An arginine on a short helix stands out in this site on a bacterial HIT domain-containing protein, a positive charge beside a largely nonpolar patch of isoleucines, proline and alanines.

The target sequence is: MPMFVDTSPPGQCIFCRLVAGEIPAAKVYEDTLTIAFMDIGQVNPGHVLVATRRHAATLLDITPEEAAAVMQTAQRMAQAVRRAFDPPGITLLQANGREGDQTVFHFHMHVVPRHAQDGIALTWPRKEPGPAVLQAYADRLRTALRGDDSVTSGGG

The starting design, a helical minibinder of 88 residues, is: SEEERRRTRELWSRVIRLLEEIARTGSEEAVRELLDYLREQMERGLIDYNLLAYLFRYYRATSEVFREVVERNEEFRRFIEEVYERAR

Predicted structure:
């Protein structure tokens, strides 16, 4: 990924200007919620970006409808990539926040054609916290998913 | 303001038209005009470096003529590299 970072407000960021037609782009597809265009710094041939048309910085800021639409457009792009470029693999990447390696703060998903030894390495340290701690992590998420009143009111 | 937004659109429209001319024709005169204009706007603090870097990358990626101009015109090439350094 280029080391270029864009945290500009709505209307001023690169992708907002692209969506508005203010700058040129190699567009592939668009609908009411999404736009797809070629990444100009191709990782491998066929590398496509799928962005929301509305400015929203991260996955936490888009609507469920936008999330579904982006995934559907990304699937459409991946199928087209397979037909046009026939790569042995495809990786979808979506980053959120600076520590998640997001550089353009307008929600977008990469559809990256992959090849053996293409120089991309997705590695992370694996940790094994043990059964009790793993269960505690799961319980914390279940509680968060139930919302505010489910914890204090209990089951019932 | 709306007036400020209009002036900004006019600035970038002119930059894009010059870049398109360079990409289409390889005109060294268009390069000189572009660089003079950009330097003036940079001195006035009016340049969005991220946007300018995107435009240079776009035309380098999509136009063989543009790539050839960048290769043969050292001043243009150095200017583009400086813009990449300033962009975030």
């Amino acid at each position: 990924m280029p080391m270029f970072v864009d945290t500009s407000p709505p209307g001023q960021c690169i992708f907002c200007r692209l969506v508005a037609g203010e700058i040129p782009a190699a567009k592939v597809y668009e609908d009411t919620l999404t736009i797809a265009f070629m990444d100009i710094g191709q990782v491998n041939p066929g590398h496509v970006l799928v962005a929301t048309r509305r400015h929203a910085a991260t996955l936490l800021d888009i609507t469920p409808e936008e999330a579904a639409a982006v995934m559907q457009t990304a699937q459409r792009m991946a199928q087209a990539v397979r037909r046009a470029f026939d790569p042995p693999g495809i990786t979808l990447l979506q980053a959120n926040g600076r520590e998640g390696d997001q550089t353009v703060f307008h929600f977008h998903m990469h559809v990256v054609p992959r090849h053996a030894q293409d120089g991309i390495a997705l590695t992370w340290p694996r940790k094994e916290p043990g059964p009790a701690v793993l269960q505690a992590y799961a319980d914390r998420l279940r509680t968060a998913l139930r919302g505010d009143d489910s914890v204090t009111s209990g089951g019932g | 303001s709306e007036e400020e937004r209009r002036r900004t659109r006019e600035l970038w429209s002119r930059v894009i038209r010059l870049l398109e001319e360079i990409a289409r024709t390889g005109s060294e005169e268009a390069v000189r005009e572009l660089l003079d204009y950009l330097r003036e706007q940079m001195e006035r603090g009016l340049i969005d470096y991220n946007l300018l870097a995107y435009l240079f990358r776009y035309y380098r990626a999509t136009s063989e003529v543009f790539r050839e101009v960048v290769e043969r015109n050292e001043e243009f090439r150095r200017f583009i590299e400086e813009v990449y350094e300033r962009a975030r």

All structures and binding outcomes here are computed predictions, not measurements. At the start, binder Asp48 forms a salt bridge with target Arg17, and the binder's third helix lies across target Ile14, Ile23, Pro24 and Ile40.

Q: What does N50Q+R60K, a pair of conservative mutations in helix 3, do?

A: It is predicted to be tolerated, without gain, so the starting design stays. The longer Gln50 keeps Asn50's hydrogen bond to the backbone of target Val5 and also reaches Asp6. Neither residue at binder position 60 makes lasting contact. Elsewhere, binder Ile16 settles against target Ile23.

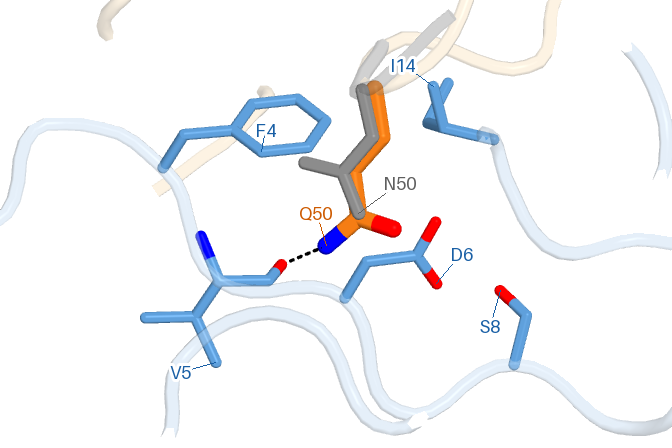
N50Q, with the old side chain gray, the new one orange, and target Phe4, Val5, Asp6, Ser8 and Ile14 blue. The close-ups each come from a single predicted structure, whose polar contacts are dashed; only those that persist from model to model count as bonds in the text.

Q: How does L55A+R88H fare?

A: It scores below the starting design. Binder Leu55 rests on target Ile23 and Pro24, contacts that alanine loses. At the binder's tail, His88 gains a backbone hydrogen bond with target Val5, which Arg88 only grazed. Lost nonpolar packing is the likelier cause, though the mutations are not tested separately.

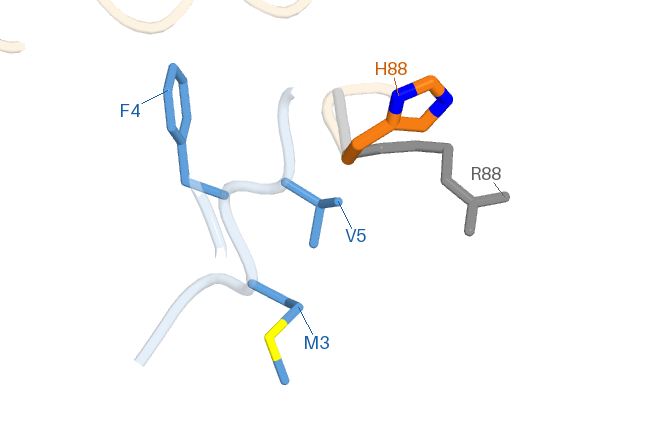
R88H beside target Met3, Phe4 and Val5.

Q: What about changing only the tail, with R88K?

A: Predicted affinity is essentially unchanged, and the mutation is not kept. Arg88 brushes target Met3, Phe4 and Val5, while Lys88, also positive and flexible, brushes Pro2 and Met3. Binder Ile16 again meets target Ile23, to no evident benefit.

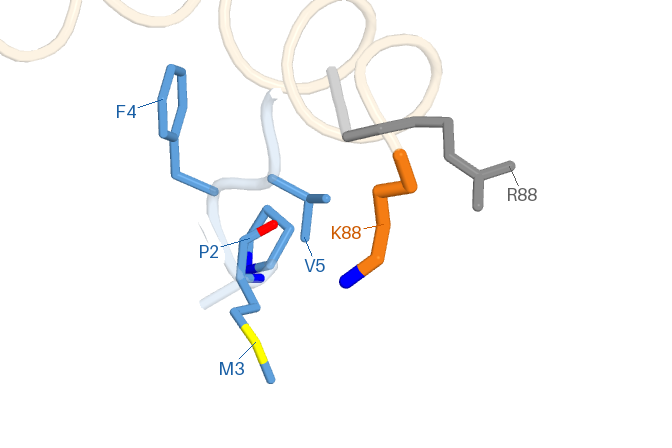
R88K with target Pro2, Met3, Phe4 and Val5.

Q: Back in helix 3, what follows from Y58H?

A: It is expected to reduce affinity. His58 lies against target Pro24 and Ala25 as Tyr58 does, so the contacts alone do not explain the loss. A smaller, more polar ring may cover this nonpolar surface less well.

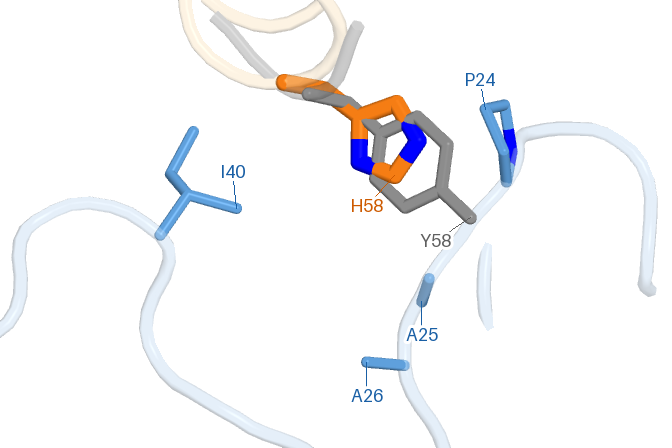
Y58H near target Pro24, Ala25, Ala26 and Ile40.

Q: And Y58I, at the same position?

A: Predicted affinity decreases sharply. Where tyrosine covered target Pro24 and Ala25, there are no new contacts to compare, because the binder cannot be placed reliably. Hydrophobicity alone seems insufficient, perhaps because a branched side chain cannot stand in for a flat ring.

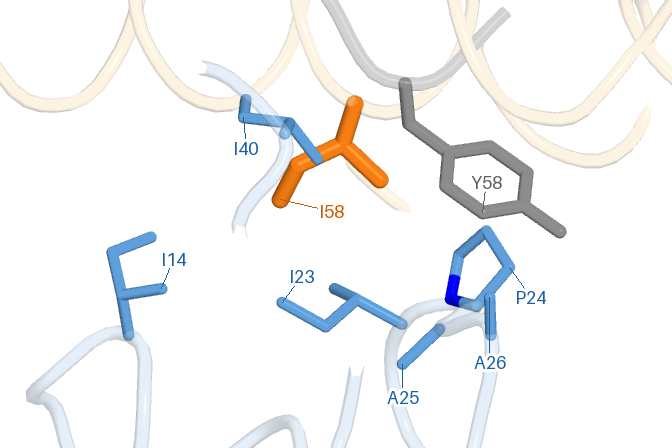
Y58I with target Ile14, Ile23, Pro24, Ala25, Ala26 and Ile40.

Q: What does Y58F do?

A: It scores level with the starting design, which is retained. Phe58 preserves the packing against target Pro24 and Ala25. Together, these substitutions suggest that a large, nonpolar aromatic ring matters here and the hydroxyl is dispensable.

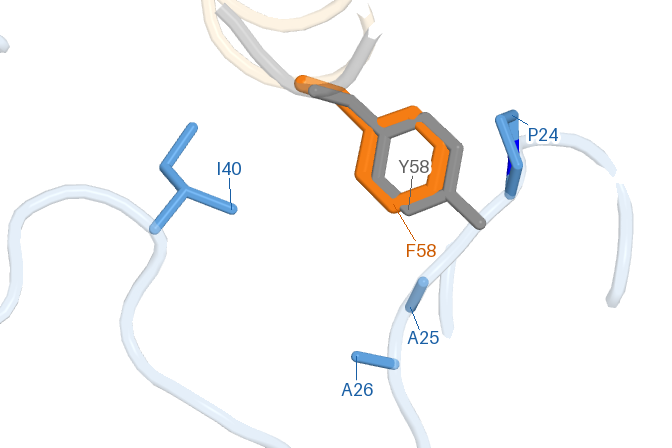
Y58F near target Pro24, Ala25, Ala26 and Ile40.

Q: What happens when L51V shortens a side chain early in helix 3?

A: Predicted affinity increases, making this the best design so far. Leu51 touches target Ile14, Arg17 and Ile23, whereas Val51 touches only Arg17. Losing contacts does not explain a gain; possibly the smaller residue lets the helix sit more comfortably. Val51 is carried forward.

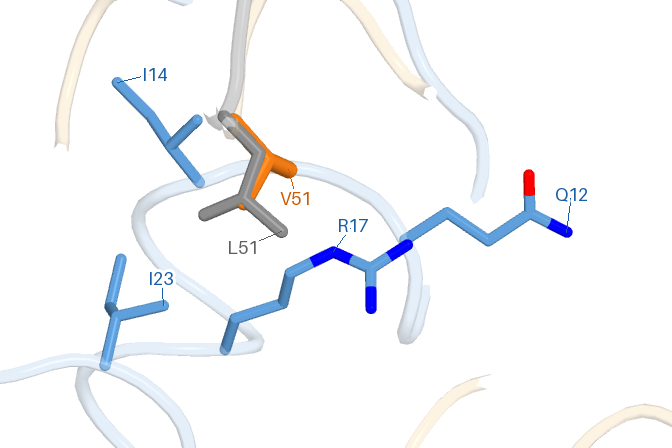
L51V among target Gln12, Ile14, Arg17 and Ile23.

Q: One turn along the helix, what is the effect of Y54E?

A: It is predicted to be severely damaging. Binder Tyr54 nestles among target Ile14, Ile23 and Ile40 and hydrogen-bonds to the backbone of Pro24. With glutamate, no dependable binding arrangement emerges. The likely reason is that the ring's packing disappears and a charge, costly to bury, faces the isoleucines.

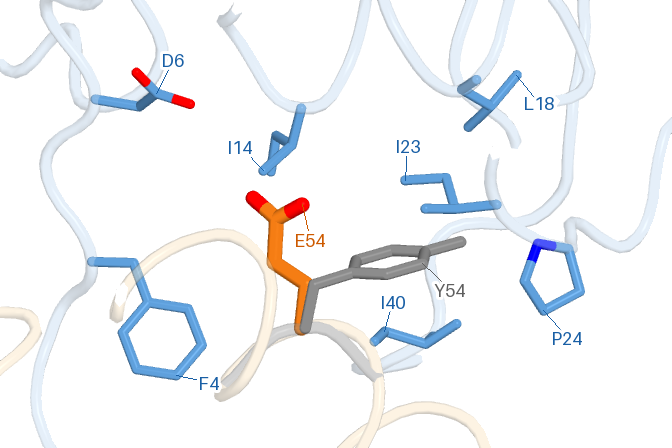
Y54E laid onto the earlier design's pose, with target Phe4, Asp6, Ile14, Leu18, Ile23, Pro24 and Ile40.

Q: How does R57H+Y58R compare with the best design so far?

A: It is inferior by the score. His57 keeps Arg57's contact with target Phe4 but loses Ile40. Arg58 leaves target Pro24 and Ala25 for a salt bridge with Asp39, packing against Ile40 and a hydrogen bond to the backbone of Gly41. The binder shifts, picking up target Ser8, Gly21 and Pro24 through other residues, while its Asn50, Val51 and Tyr54 lose target Val5, Arg17 and Ile23, respectively. The new interactions apparently do not repay that disruption.

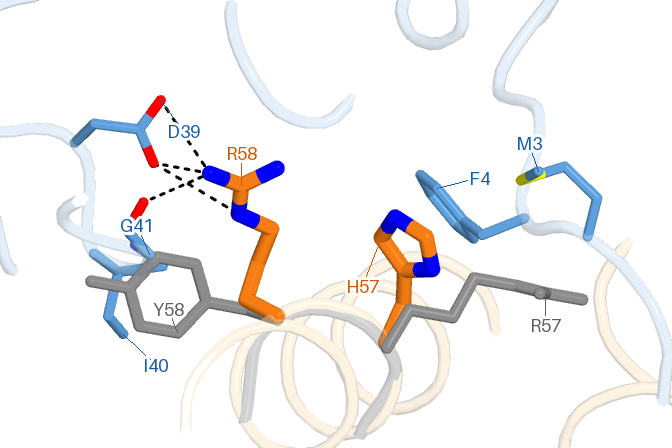
R57H+Y58R, with the old binder laid onto the new pose, beside target Met3, Phe4, Asp39, Ile40 and Gly41.

Q: What comes of I16L+A61Q, in helices 1 and 3?

A: The design scores far below the best so far. Binder Ile16 only skims target Glu22, Ile23 and Pro24, and Ala61 skims target Ile40, yet the mutant has no trustworthy placement. Such light contacts do not explain the loss. Crowding or altered helix packing is possible, and either mutation could be responsible.

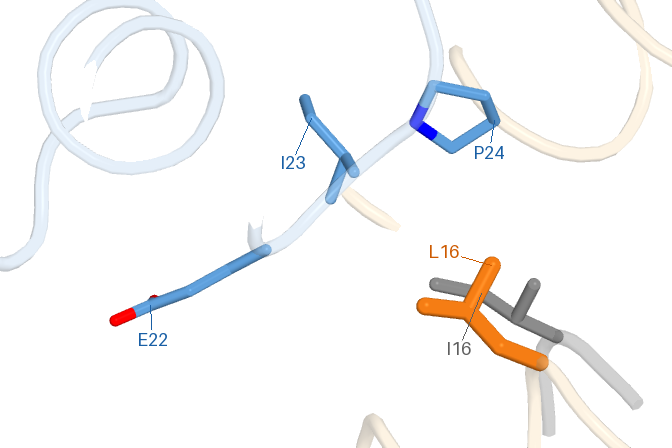
I16L near target Glu22, Ile23 and Pro24.

Q: What if R88E reverses the charge of the tail's side chain?

A: The reversal is predicted to be tolerated, but is not adopted. Arg88 hardly meets target Met3 and Val5, while Glu88 makes a backbone hydrogen bond with Val5 and a hydrogen bond to Thr7. Bonds at an exposed chain end may add little because water competes for them.

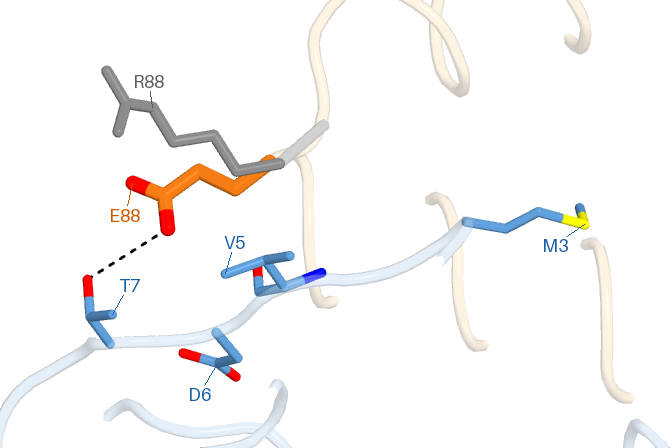
R88E beside target Met3, Val5, Asp6 and Thr7.

Q: Where does R9Q+Y59E, in helices 1 and 3, leave the design?

A: Predicted affinity holds about steady, and the pair is not kept. Gln9 loses Arg9's faint touch on target Glu22, and Glu59 loses Tyr59's packing against target Pro24. Binder Glu4 and Arg5 approach target Glu22, Asn50 trades its backbone partner from target Val5 to Gln12, and Leu55 releases target Ile23. Tyr59 thus looks more replaceable than Tyr54 or Tyr58.

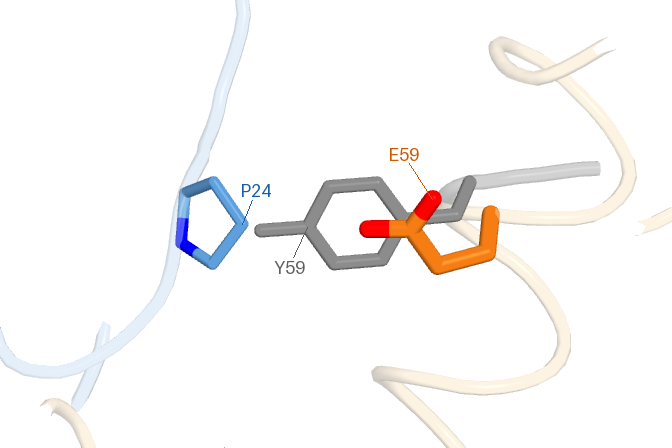
Y59E with target Pro24.

Q: What does T8S+W12V do in helix 1?

A: It is expected to enhance affinity, and both mutations are carried forward. Binder Thr8 and Trp12 only graze target Arg17. Now Ser8 hydrogen-bonds to it, Val12 lightly meets target Arg17, Glu22 and Ile23, and binder Arg9 rests against Glu22. Removing the bulky tryptophan may let serine approach the arginine, but neither mutation can be credited alone.

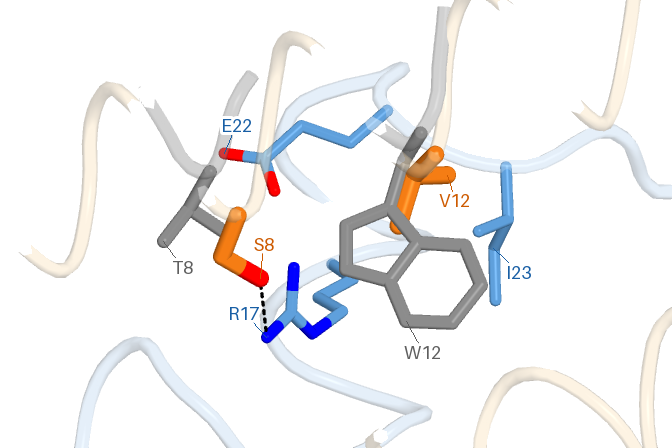
T8S+W12V with target Arg17, Glu22 and Ile23.

Q: What happens when A53Y+A61L enlarges two alanines in helix 3?

A: Predicted affinity decreases. Tyr53 and Leu61 press against target Phe4 and Ile40, respectively, which the alanines scarcely reach, while binder Asn50 loses its hydrogen bond to target Val5. The added bulk may nudge the helix out of position, so more contact need not mean a better fit.

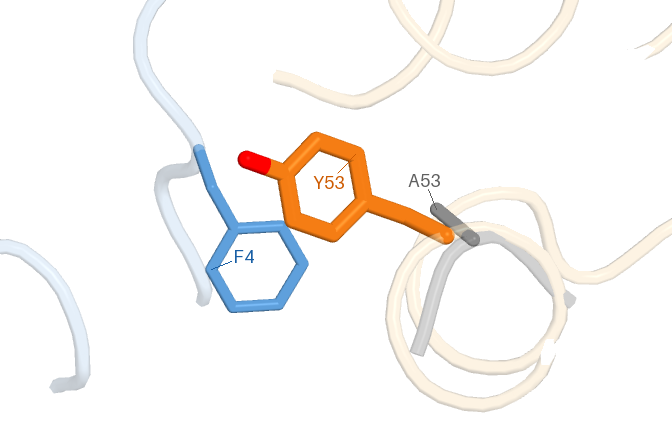
A53Y beside target Phe4.

Q: How does E33A+N50P, in helices 2 and 3, fare?

A: It is predicted to be advantageous, and both mutations are kept. Binder position 33 has no stable target contact before or after. Pro50 retains Asn50's packing against target Asp6 but gives up Phe4 and the hydrogen bond to Val5. Binder Ala87 now pairs with Val5 backbone to backbone, and binder Ile16 and Arg88 meet target Ile23 and Met1, respectively. Proline may stiffen the start of helix 3, although a contribution from Ala33 cannot be excluded.

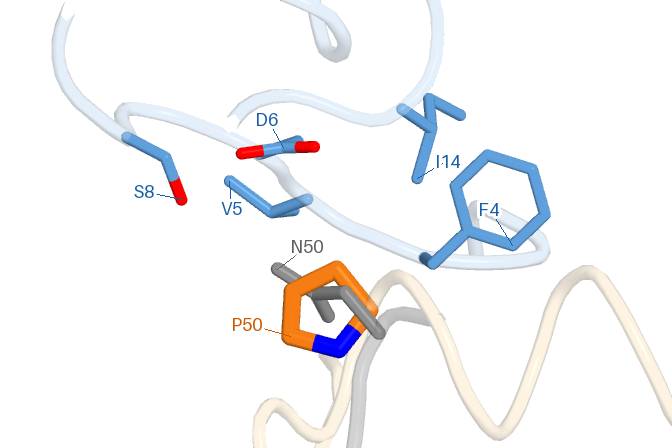
N50P near target Phe4, Val5, Asp6, Ser8 and Ile14.

The best design overall carries T8S+W12V+E33A+N50P+L51V, scores far above the start and has a confidently predicted interface.

Its sequence is: SEEERRRSRELVSRVIRLLEEIARTGSEEAVRALLDYLREQMERGLIDYPVLAYLFRYYRATSEVFREVVERNEEFRRFIEEVYERAR

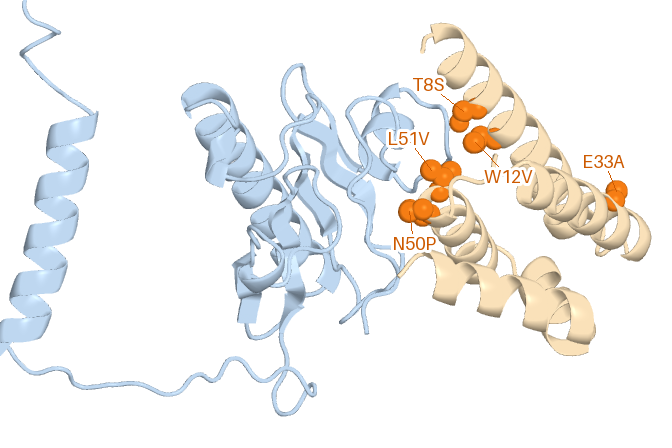
The final complex, with the target pale blue, the binder pale orange and side chains that differ from the start as orange spheres.

For this target, the predictions favor a helix that lays aromatic and aliphatic side chains on the nonpolar patch. Binder Tyr54 is central, contacting target Phe4, Ile14, Ile23 and Ile40 while hydrogen-bonding to the backbone of Pro24. Binder position 58 suits tyrosine or phenylalanine over target Pro24 and Ala25, and position 55 probably needs leucine's reach to target Ile23 and Pro24. Binder Arg57 extends the packing to target Met3, Phe4 and Ile40.

Around target Arg17, the favored arrangement is a salt bridge from binder Asp48, a hydrogen bond from Ser8 and compact valines at positions 51 and 12. Proline suits binder position 50, although it, Ser8 and Val12 are each tested only within a pair of mutations. Binder positions 59 and 88 appear permissive.

The predictions argue against glutamate at binder position 54, against histidine, isoleucine and probably arginine at 58, and more tentatively against enlarging Ala61, which is changed only alongside other mutations. They favor preserving the aromatic core's fit over collecting extra contacts at its edges.